Interviewer: A phenylalanine sits on one helix of our target, a DUF5655 domain-containing protein from Alphaproteobacteria, amid leucines, alanines and charged residues.

The target is: MSDGAYMIRDDNTLVEMRSSPFESEELLQRLLATHPSLIAGDAVDPTRPRRWLLIAREQAVPGEEGGSGRWSLDHLFVDQDGVPTLVEVKRASDTRGRREVVAQMLDYAANGVVYWPIDAIKQQFERTCASSERDADEALREHLGRPDADLNEFWRNVEVNLRAGRIRMVFIADVIYPELKRIVEFLNEQMSPAEVIALEIKHYTGQGLRTLVPRLIGRTAEAERRKSTRSSSTTDSPRPELNPEEWFARLTEQRGVGETAVARAIYDWWVARGGKYEITTAQKPSMIVKLEHERGHCWPSIMRTNGRVTTALCYVMRSAPFDAVEARREVLEKLQRTFGQRYGERAVDGEPYVPLALLQEPADLEKLFAIWQSMIDRIRAGA

The starting minibinder is: MSYEEEFEEFIEELLKNIDNMTNSEVIEQILEFMDKSDKPIDEQLIEIFDRLSKAGFHLFFKN

Predicted complex (target, then binder):
């Protein structure tokens, strides 16, 4: 097995990277929580790459209905179809590590189909989001890639998957030995629809640089076919829609007439440019504008009753040229300069917002419209 | 005693008691048995679960 890698610097010199043990399980666990793409969702499902929503770190796994946890799970994720994904991280530092991983795999295979109370999972997700100063409903909608997603249906799908045993266990280690690969393959032949995956994350170091390379190790083609027939329930349930006046009334109750006047101007501005508004049916309904064009559609902006209006770069990236990060960064930088906002680096893939309170002067609102008009023009040109 | 003799005794004793055991107890007994031998853990495990399946015991979730 290859034990080396190379990185190329900007001046085309090579840095030789050597395989080395990952020194801290805690660091890897933290990186998985903050950067779930390390779990190689495209390797797990090449036709529909998996996205991972972090529910909890150190999640207790119940031993029986309503009982105390049987053991503690390093991470609980849910994918975009509501399939719970249990992650365990082990350093394979010695032969005892292999024994412990096998014991955990057997316990999962025999006992891992559990009935968690869905409300407990939702509450834990909300706590996780709060600790990161992140709104749970917004995070979930971004995970689903649709600002109009039915969040209640998503949680119902999670519960259905749990009850049906449609769950995934991912064992992550820096080294996966051939014996473990065979055990994973065997277990997957014995289980349905539940699955076990072994993921190797190799750690390389060189000249002060460190890199992590994920590699999926264990699944059989037969087991993969058998497990891929899981049901994905998408009901476009009829939602009681607020009309725009009802939405503006709620904004007025929370933010006052001044901010509502700004929101009405924004609404009219988008409608004049072909935007079509929908209002979400969640507990905190949002005004979502859809922009259709020759090459598709996107959702460039969202208004919320907490007095915020977004430029939704995560939903604009559907439309060229904003599928390129540099195009989105230009918009983000304009927002920062124009409104004195400071956005984190992740905002190029998120929903940077401007408080409506900062837009009450017509000249300031016109600056936002200029940014959005440039965005519309580029989307319609495809450039 | 030969491995094959120890294996058959283990399987017989396990199956005798298995209806009164939790899954965790069954797994613990299997792990303890495998620790007594130098045989590869994957080979032992697959054979043990094959014998349990032939006797009609299925510890793993399956549709």
């Amino acid at each position: 097995m290859s034990d080396g890698a190379y990185m190329i610097r900007d001046d085309n010199t090579l840095v030789e990277m050597r395989s080395s043990p990952f020194e801290s399980e805690e660091l890897l666990q933290r990186l998985l929580a903050t950067h779930p793409s390390l779990i190689a969702g495209d390797a797990v499902d090449p036709t529909r790459p998996r996205r991972w929503l972090l529910i909890a770190r150190e999640q207790a796994v119940p031993g029986e209905e309503g009982g105390s946890g049987r053991w503690s799970l390093d991470h609980l994720f849910v994918d975009q179809d509501g399939v719970p994904t249990l992650v365990e991280v082990k350093r394979a530092s010695d032969t005892r590590g292999r024994r412990e991983v096998v014991a955990q795999m057997l316990d999962y295979a025999a006992n891992g189909v559990v009935y968690w109370p869905i409300d407990a999972i939702k509450q834990q997700f909300e706590r996780t989001c709060a600790s990161s100063e992140r709104d749970a409903d917004e995070a979930l909608r971004e995970h689903l890639g649709r600002p109009d997603a039915d969040l209640n249906e998503f949680w119902r799908n999670v519960e259905v998957n749990l009850r049906a045993g449609r769950i995934r266990m991912v064992f992550i280690a820096d080294v996966i030995y051939p014996e473990l690969k065979r055990i994973v393959e065997f277990l997957n032949e014995q289980m349905s629809p539940a699955e076990v995956i072994a993921l190797e994350i190799k750690h390389y170091t060189g000249q002060g640089l460190r890199t992590l390379v994920p590699r999926l190790i264990g699944r059989t083609a037969e087991a993969e076919r058998r497990k891929s027939t899981r049901s994905s329930s998408t009901t476009d349930s009829p939602r009681p829609e607020l009309n725009p006046e009802e939405w503006f009334a709620r904004l007025t109750e929370q933010r006052g007439v001044g901010e509502t006047a700004v929101a009405r101007a924004i609404y009219d501005w988008w409608v004049a440019r072909g935007g079509k508004y929908e209002i979400t049916t969640a507990q905190k309904p949002s005004m979502i504008v859809k922009l259709e064009h020759e090459r598709g559609h996107c959702w460039p902006s969202i208004m919320r009753t907490n007095g915020r209006v977004t430029t939704a770069l995560c939903y604009v990236m559907r439309s060229a040229p904003f599928d390129a990060v540099e195009a989105r960064r230009e918009v983000l930088e304009k927002l920062q300069r124009t409104f004195g906002q400071r956005y984190g680096e992740r905002a190029v893939d998120g929903e940077p917002y401007v408080p409506l309170a900062l837009l009450q002067e017509p000249a300031d609102l016109e600056k936002l419209f200029a940014i959005w008009q440039s965005m519309i023009d580029r989307i319609r040109a495809g450039a | 005693m030969s491995y094959e003799e120890e294996f058959e005794e283990f399987i017989e004793e396990l199956l005798k008691n298995i209806d009164n055991m939790t899954n965790s107890e069954v797994i613990e007994q299997i792990l303890e048995f495998m620790d007594k031998s130098d045989k590869p853990i994957d080979e032992q495990l697959i054979e043990i679960f094959d014998r349990l399946s032939k006797a009609g015991f299925h510890l793993f979730f399956k549709n």

How do they meet?

Designer: The binder's second helix lies along target residues Arg99 to Asn111, its third helix reaches that phenylalanine, Phe186, and its tail runs past target Ser192. All structures and outcomes here are computed predictions, not laboratory measurements. Each round mutates the best design so far, the baseline.

Interviewer: Where does Ile27Glu land relative to the baseline?

Designer: Far below it, by prediction. Ile27, on the second helix, rests against target Leu106. Glutamate keeps that contact and hydrogen-bonds to target Asn111, but sits near the target's negative Asp107, and the binder shifts. Repulsion probably outweighs the new bond.

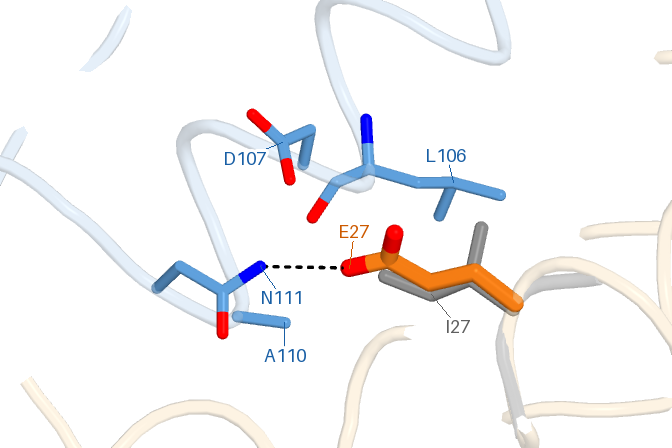
Ile27Glu, with the old side chain gray, the new one orange, and target Leu106, Asp107, Ala110 and Asn111 blue. In every panel, a dashed line is a polar contact in that particular model; some don't hold up in repeat predictions, and the text doesn't count them.

Interviewer: Would Asp42Tyr with Phe60Met be a gain or a loss for binding?

Designer: A predicted loss. On the third helix, tyrosine reaches target Phe186 but gives up the salt bridge to Arg182. In the tail, methionine trades target Ala110 for Leu106 and Met191, and the binder moves. Losing either the charge or the aromatic ring could be responsible.

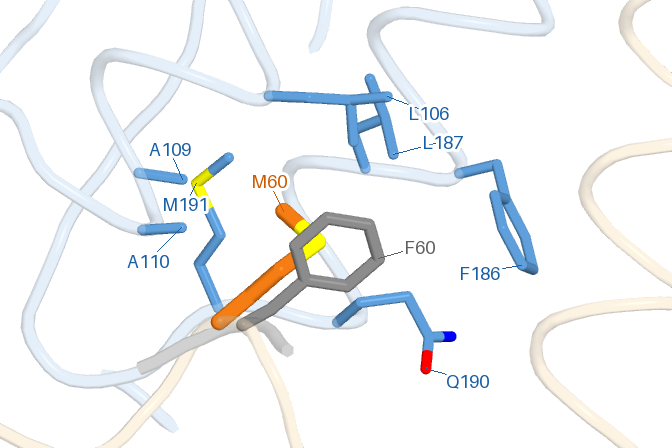
Phe60Met among target Leu106, Ala109, Ala110, Leu187, Gln190 and Met191.

Interviewer: If I introduce Leu45Arg, does binding go down?

Designer: Yes, predicted binding drops sharply. Leu45, on the third helix, meets target Leu106, and with arginine the binder has no reliable placement. This nonpolar patch probably cannot accommodate a long, charged side chain.

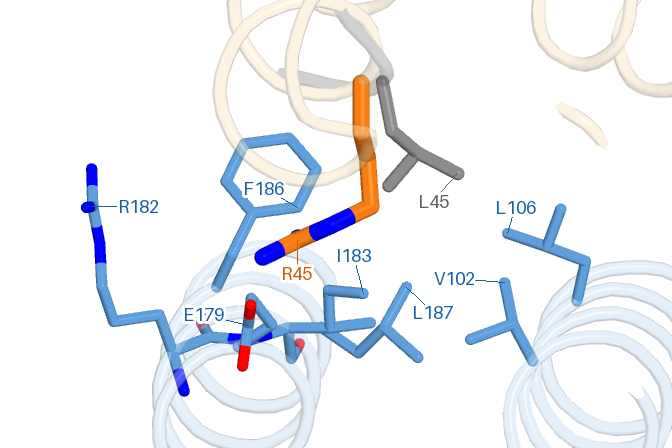
Leu45Arg overlaid on the baseline pose, near target Leu106, Ile183 and Phe186.

Interviewer: Where does Asn23Asp with Phe49Glu land?

Designer: Far below the baseline in the predictions. Asn23, on the second helix, hydrogen-bonds to target Asn111 and the Ala110 backbone, whereas aspartate only grazes them. Phe49, on the third helix, covers target Leu106 and Phe186, while glutamate pairs with Arg308 and Tyr353 in a shifted pose. Either new charge may disfavor the original site.

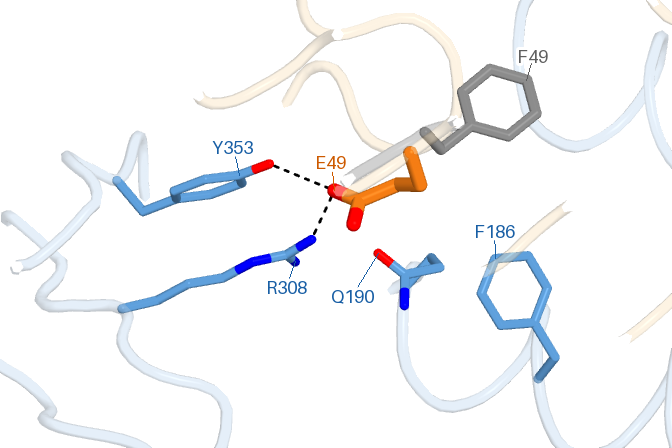
Phe49Glu with target Phe186, Gln190, Arg308 and Tyr353.

Interviewer: Is Asn23Ser with Phe60Glu a gain or a loss?

Designer: A large predicted loss, with no trustworthy pose. Serine may be too short for Asn23's hydrogen bonds, and glutamate probably suits Phe60's niche among target Ala109, Ala110 and Leu187 poorly. Their effects cannot be separated.

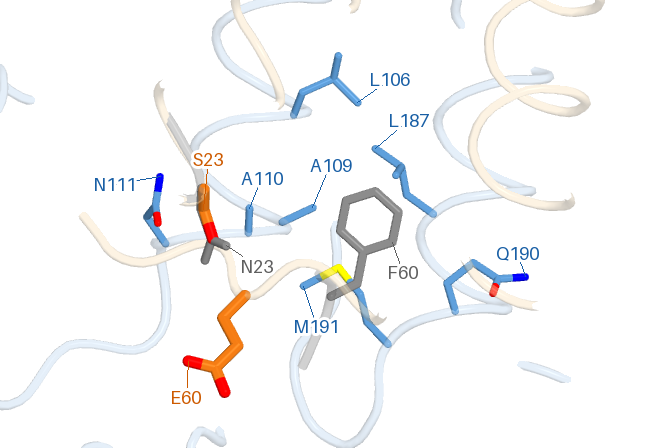
Phe60Glu and Asn23Ser overlaid on the baseline pose, near target Ala109, Ala110, Asn111 and Leu187.

Interviewer: If I combine Asp42Tyr, Phe49Trp and Leu59Pro, does binding go down?

Designer: Yes, it is expected to drop. Tyrosine again forfeits the salt bridge to target Arg182. Tryptophan keeps target Phe186 and bonds to Gln190 but leaves Leu106, while proline removes a faint tail contact. The binder shifts, and its Phe60 loses target Leu187. The missing bridge is a recurring suspect, though not isolated.

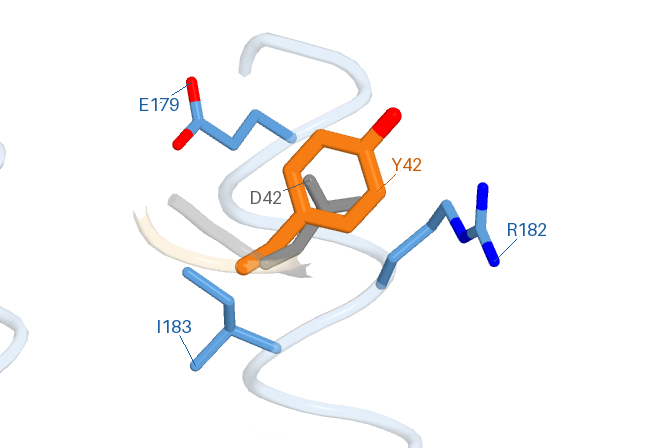
Asp42Tyr beside target Glu179, Arg182 and Ile183.

Interviewer: Where does Leu31Lys land?

Designer: Far below the baseline, as modelled. Leu31, on the second helix, lies against target Arg99 and Ala103. Lysine forms a salt bridge with target Asp107 but approaches the positive Arg70, and as the pose changes, binder Phe60 leaves target Leu187. An uncharged side chain seems to fit better here.

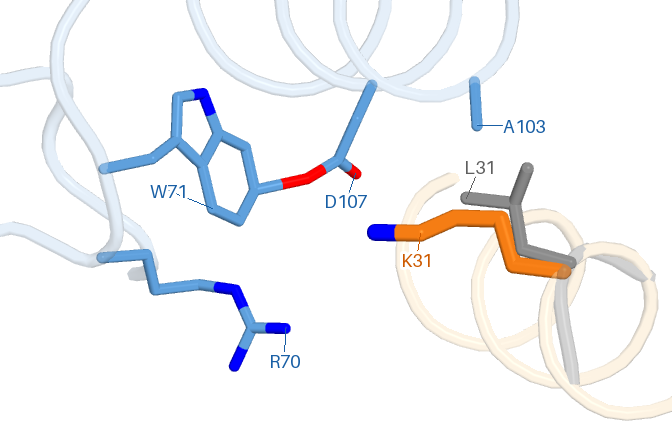
Leu31Lys with target Arg70, Trp71, Ala103 and Asp107.

Interviewer: Would Glu32Asp be a gain or a loss?

Designer: A predicted gain, and it becomes the baseline. Glu32, on the second helix, has no stable partner, while aspartate forms a salt bridge with target Arg99. The binder resettles, so its Glu28 and the backbone of Leu31 also engage that arginine. The shorter side chain may position the same charge better.

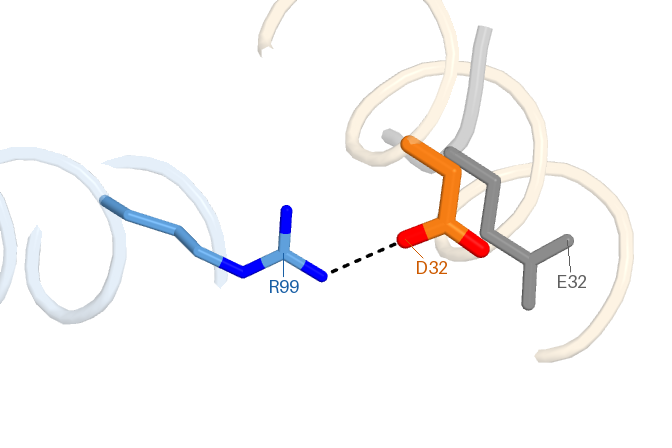
Glu32Asp beside target Arg99.

Interviewer: If I add Phe49Thr and Phe61Pro, does binding go down?

Designer: No, predicted binding goes up, and both carry forward. Threonine keeps target Phe186 but loses Leu106. In the tail, proline gives up Phe61's backbone hydrogen bonds to target Ala109 and Ser192. Those losses don't explain an improvement, but binder Ile41 now reaches target Ile183, and binder Leu45 reaches Phe186, so the third helix may sit more snugly.

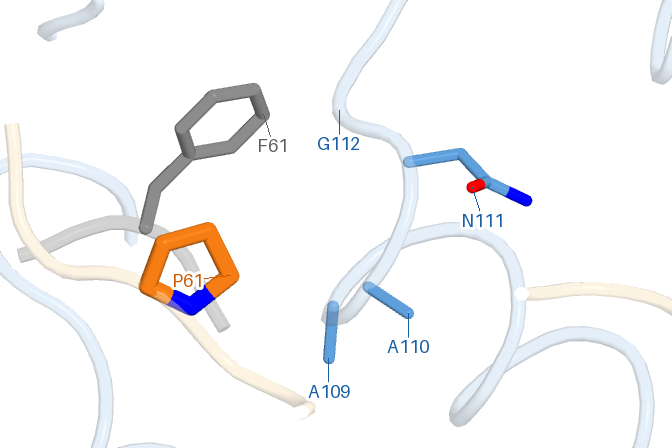
Phe61Pro near target Ala109, Ala110, Asn111 and Gly112.

Interviewer: Where does Ser24Gly with Leu45Arg land?

Designer: Far below the baseline, with no dependable predicted pose. Ser24 only brushes target Asp107 and Asn111, whereas Leu45 now nestles among target Leu106, Ile183 and Phe186. Glycine may loosen the second helix, but arginine is the likelier cause, given its earlier effect alone.

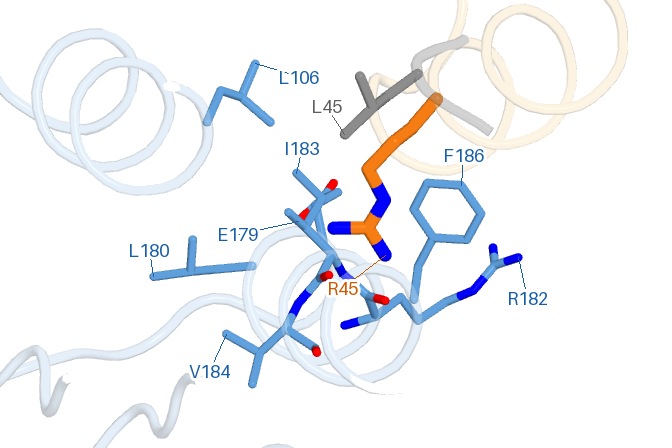
Leu45Arg overlaid on the baseline pose, among target Leu106, Arg182, Ile183 and Phe186.

Interviewer: Are Asp42Asn, Leu45Tyr and Ile46Thr together a gain or a loss?

Designer: A large computed loss, and the binder's position becomes uncertain. Asparagine removes the charge facing target Arg182, tyrosine may crowd Leu45's pocket, and threonine offers target Phe186 less nonpolar surface. Any of these could contribute.

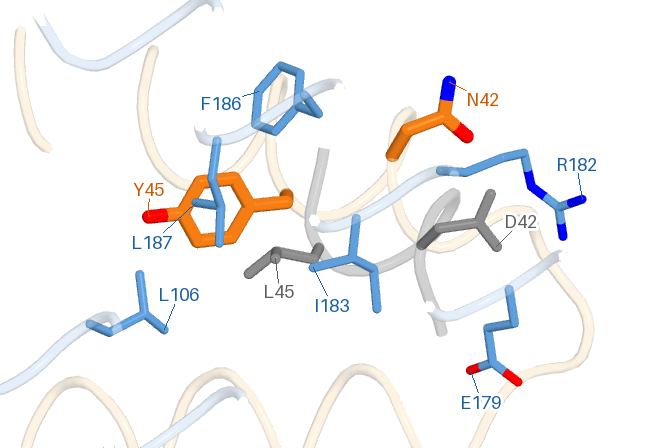
Leu45Tyr and Asp42Asn with target Leu106, Arg182, Ile183 and Phe186.

Interviewer: If I introduce Leu31Val, does binding go down?

Designer: No, it is predicted to hold about steady, so the baseline stays. Valine still touches target Arg99 and Ala103, which may be enough, although the backbone bond to Arg99 goes. Binder Ile27 and Pro61 gain contact with target Ala110, perhaps offsetting contacts lost by binder Asn23 and Lys62.

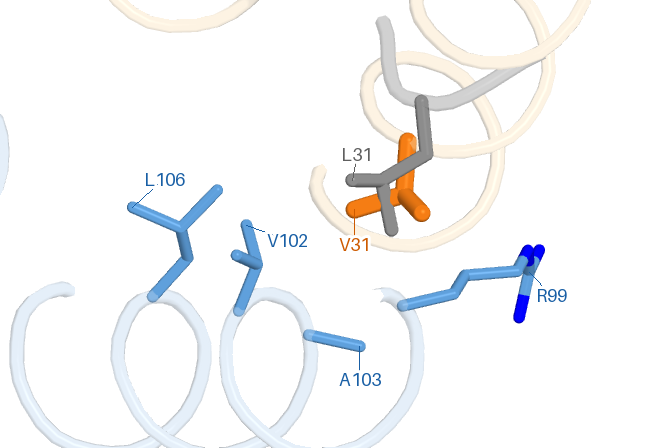
Leu31Val beside target Arg99, Val102, Ala103 and Leu106.

Interviewer: Where does Lys54Glu land?

Designer: On par in the predictions, so it is not kept. Lys54, on the third helix, has no lasting target contact. Glutamate is modelled forming salt bridges with target Arg304 and Arg308, outside the main site, while binder Asp42 loses target Glu179. Extra contacts need not mean a better design.

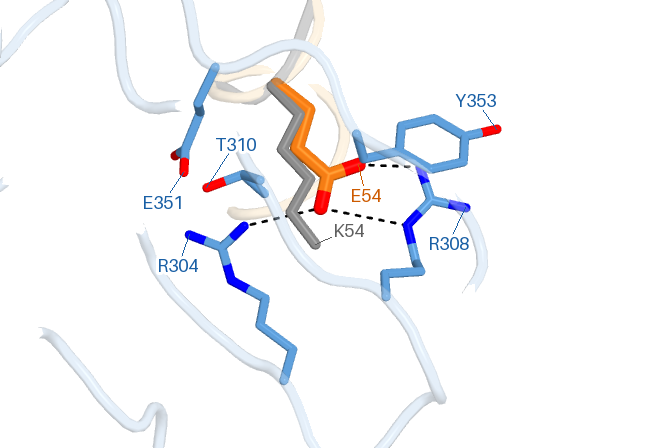
Lys54Glu with target Arg304, Arg308, Thr310, Glu351 and Tyr353.

Interviewer: Would Leu31Val, Asp50Tyr and Ser53Gln together be a gain or a loss?

Designer: A predicted gain, and all three are kept. Two idle third-helix positions find partners: Tyr50 leans on target Phe186, and Gln53 hydrogen-bonds to target Gln190. Valine retains target Arg99 and Ala103. Binder Pro61 gains a backbone bond to target Ser192, while binder Glu28 loses its salt bridge. Since valine alone is neutral, the benefit probably involves one or both of the other mutations.

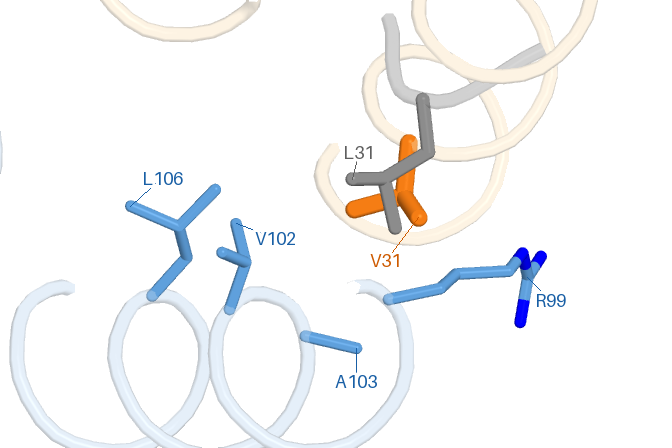
Leu31Val with target Arg99, Val102, Ala103 and Leu106.

Interviewer: Which design comes out best overall?

Designer: That one, carrying Leu31Val, Glu32Asp, Phe49Thr, Asp50Tyr, Ser53Gln and Phe61Pro. It is predicted to be far better than the start, with a confidently modelled interface.

Its sequence is: MSYEEEFEEFIEELLKNIDNMTNSEVIEQIVDFMDKSDKPIDEQLIEITYRLQKAGFHLFPKN

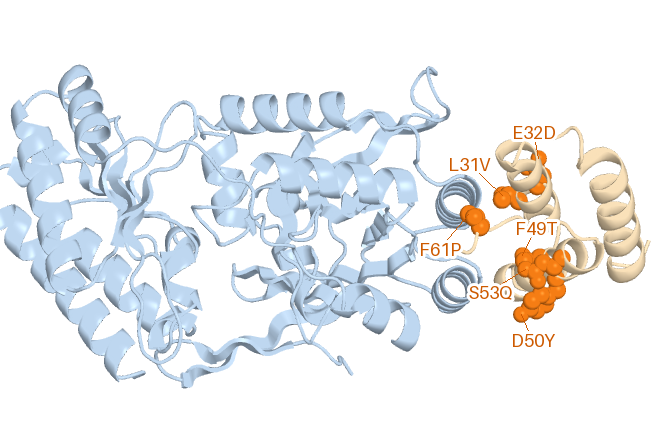
The final complex, with the target pale blue, the binder pale orange, and mutated side chains as orange spheres.

Interviewer: So what does this target want from a binder?

Designer: The predictions favor a nonpolar center, with binder Ile27, Leu45 and Phe60 around target Leu106, and leucine or valine at position 31 against target Ala103. Binder Leu45, Ile46, Thr49 and Tyr50 surround target Phe186, and position 49 need not be aromatic.

Around that center, they favor aspartates at binder positions 32 and 35 for target Arg99, and at 42 for Arg182. Neutral amides at binder positions 23 and 53 bond to target Asn111 and Gln190, while the tail's backbone pairs with target Ser192.

They disfavor charge in the center, most clearly glutamate at 27, lysine at 31 and arginine at 45. Glutamate at 49 or 60, and replacing Asn23 or Asp42, also look risky, though that evidence comes only from combined mutations.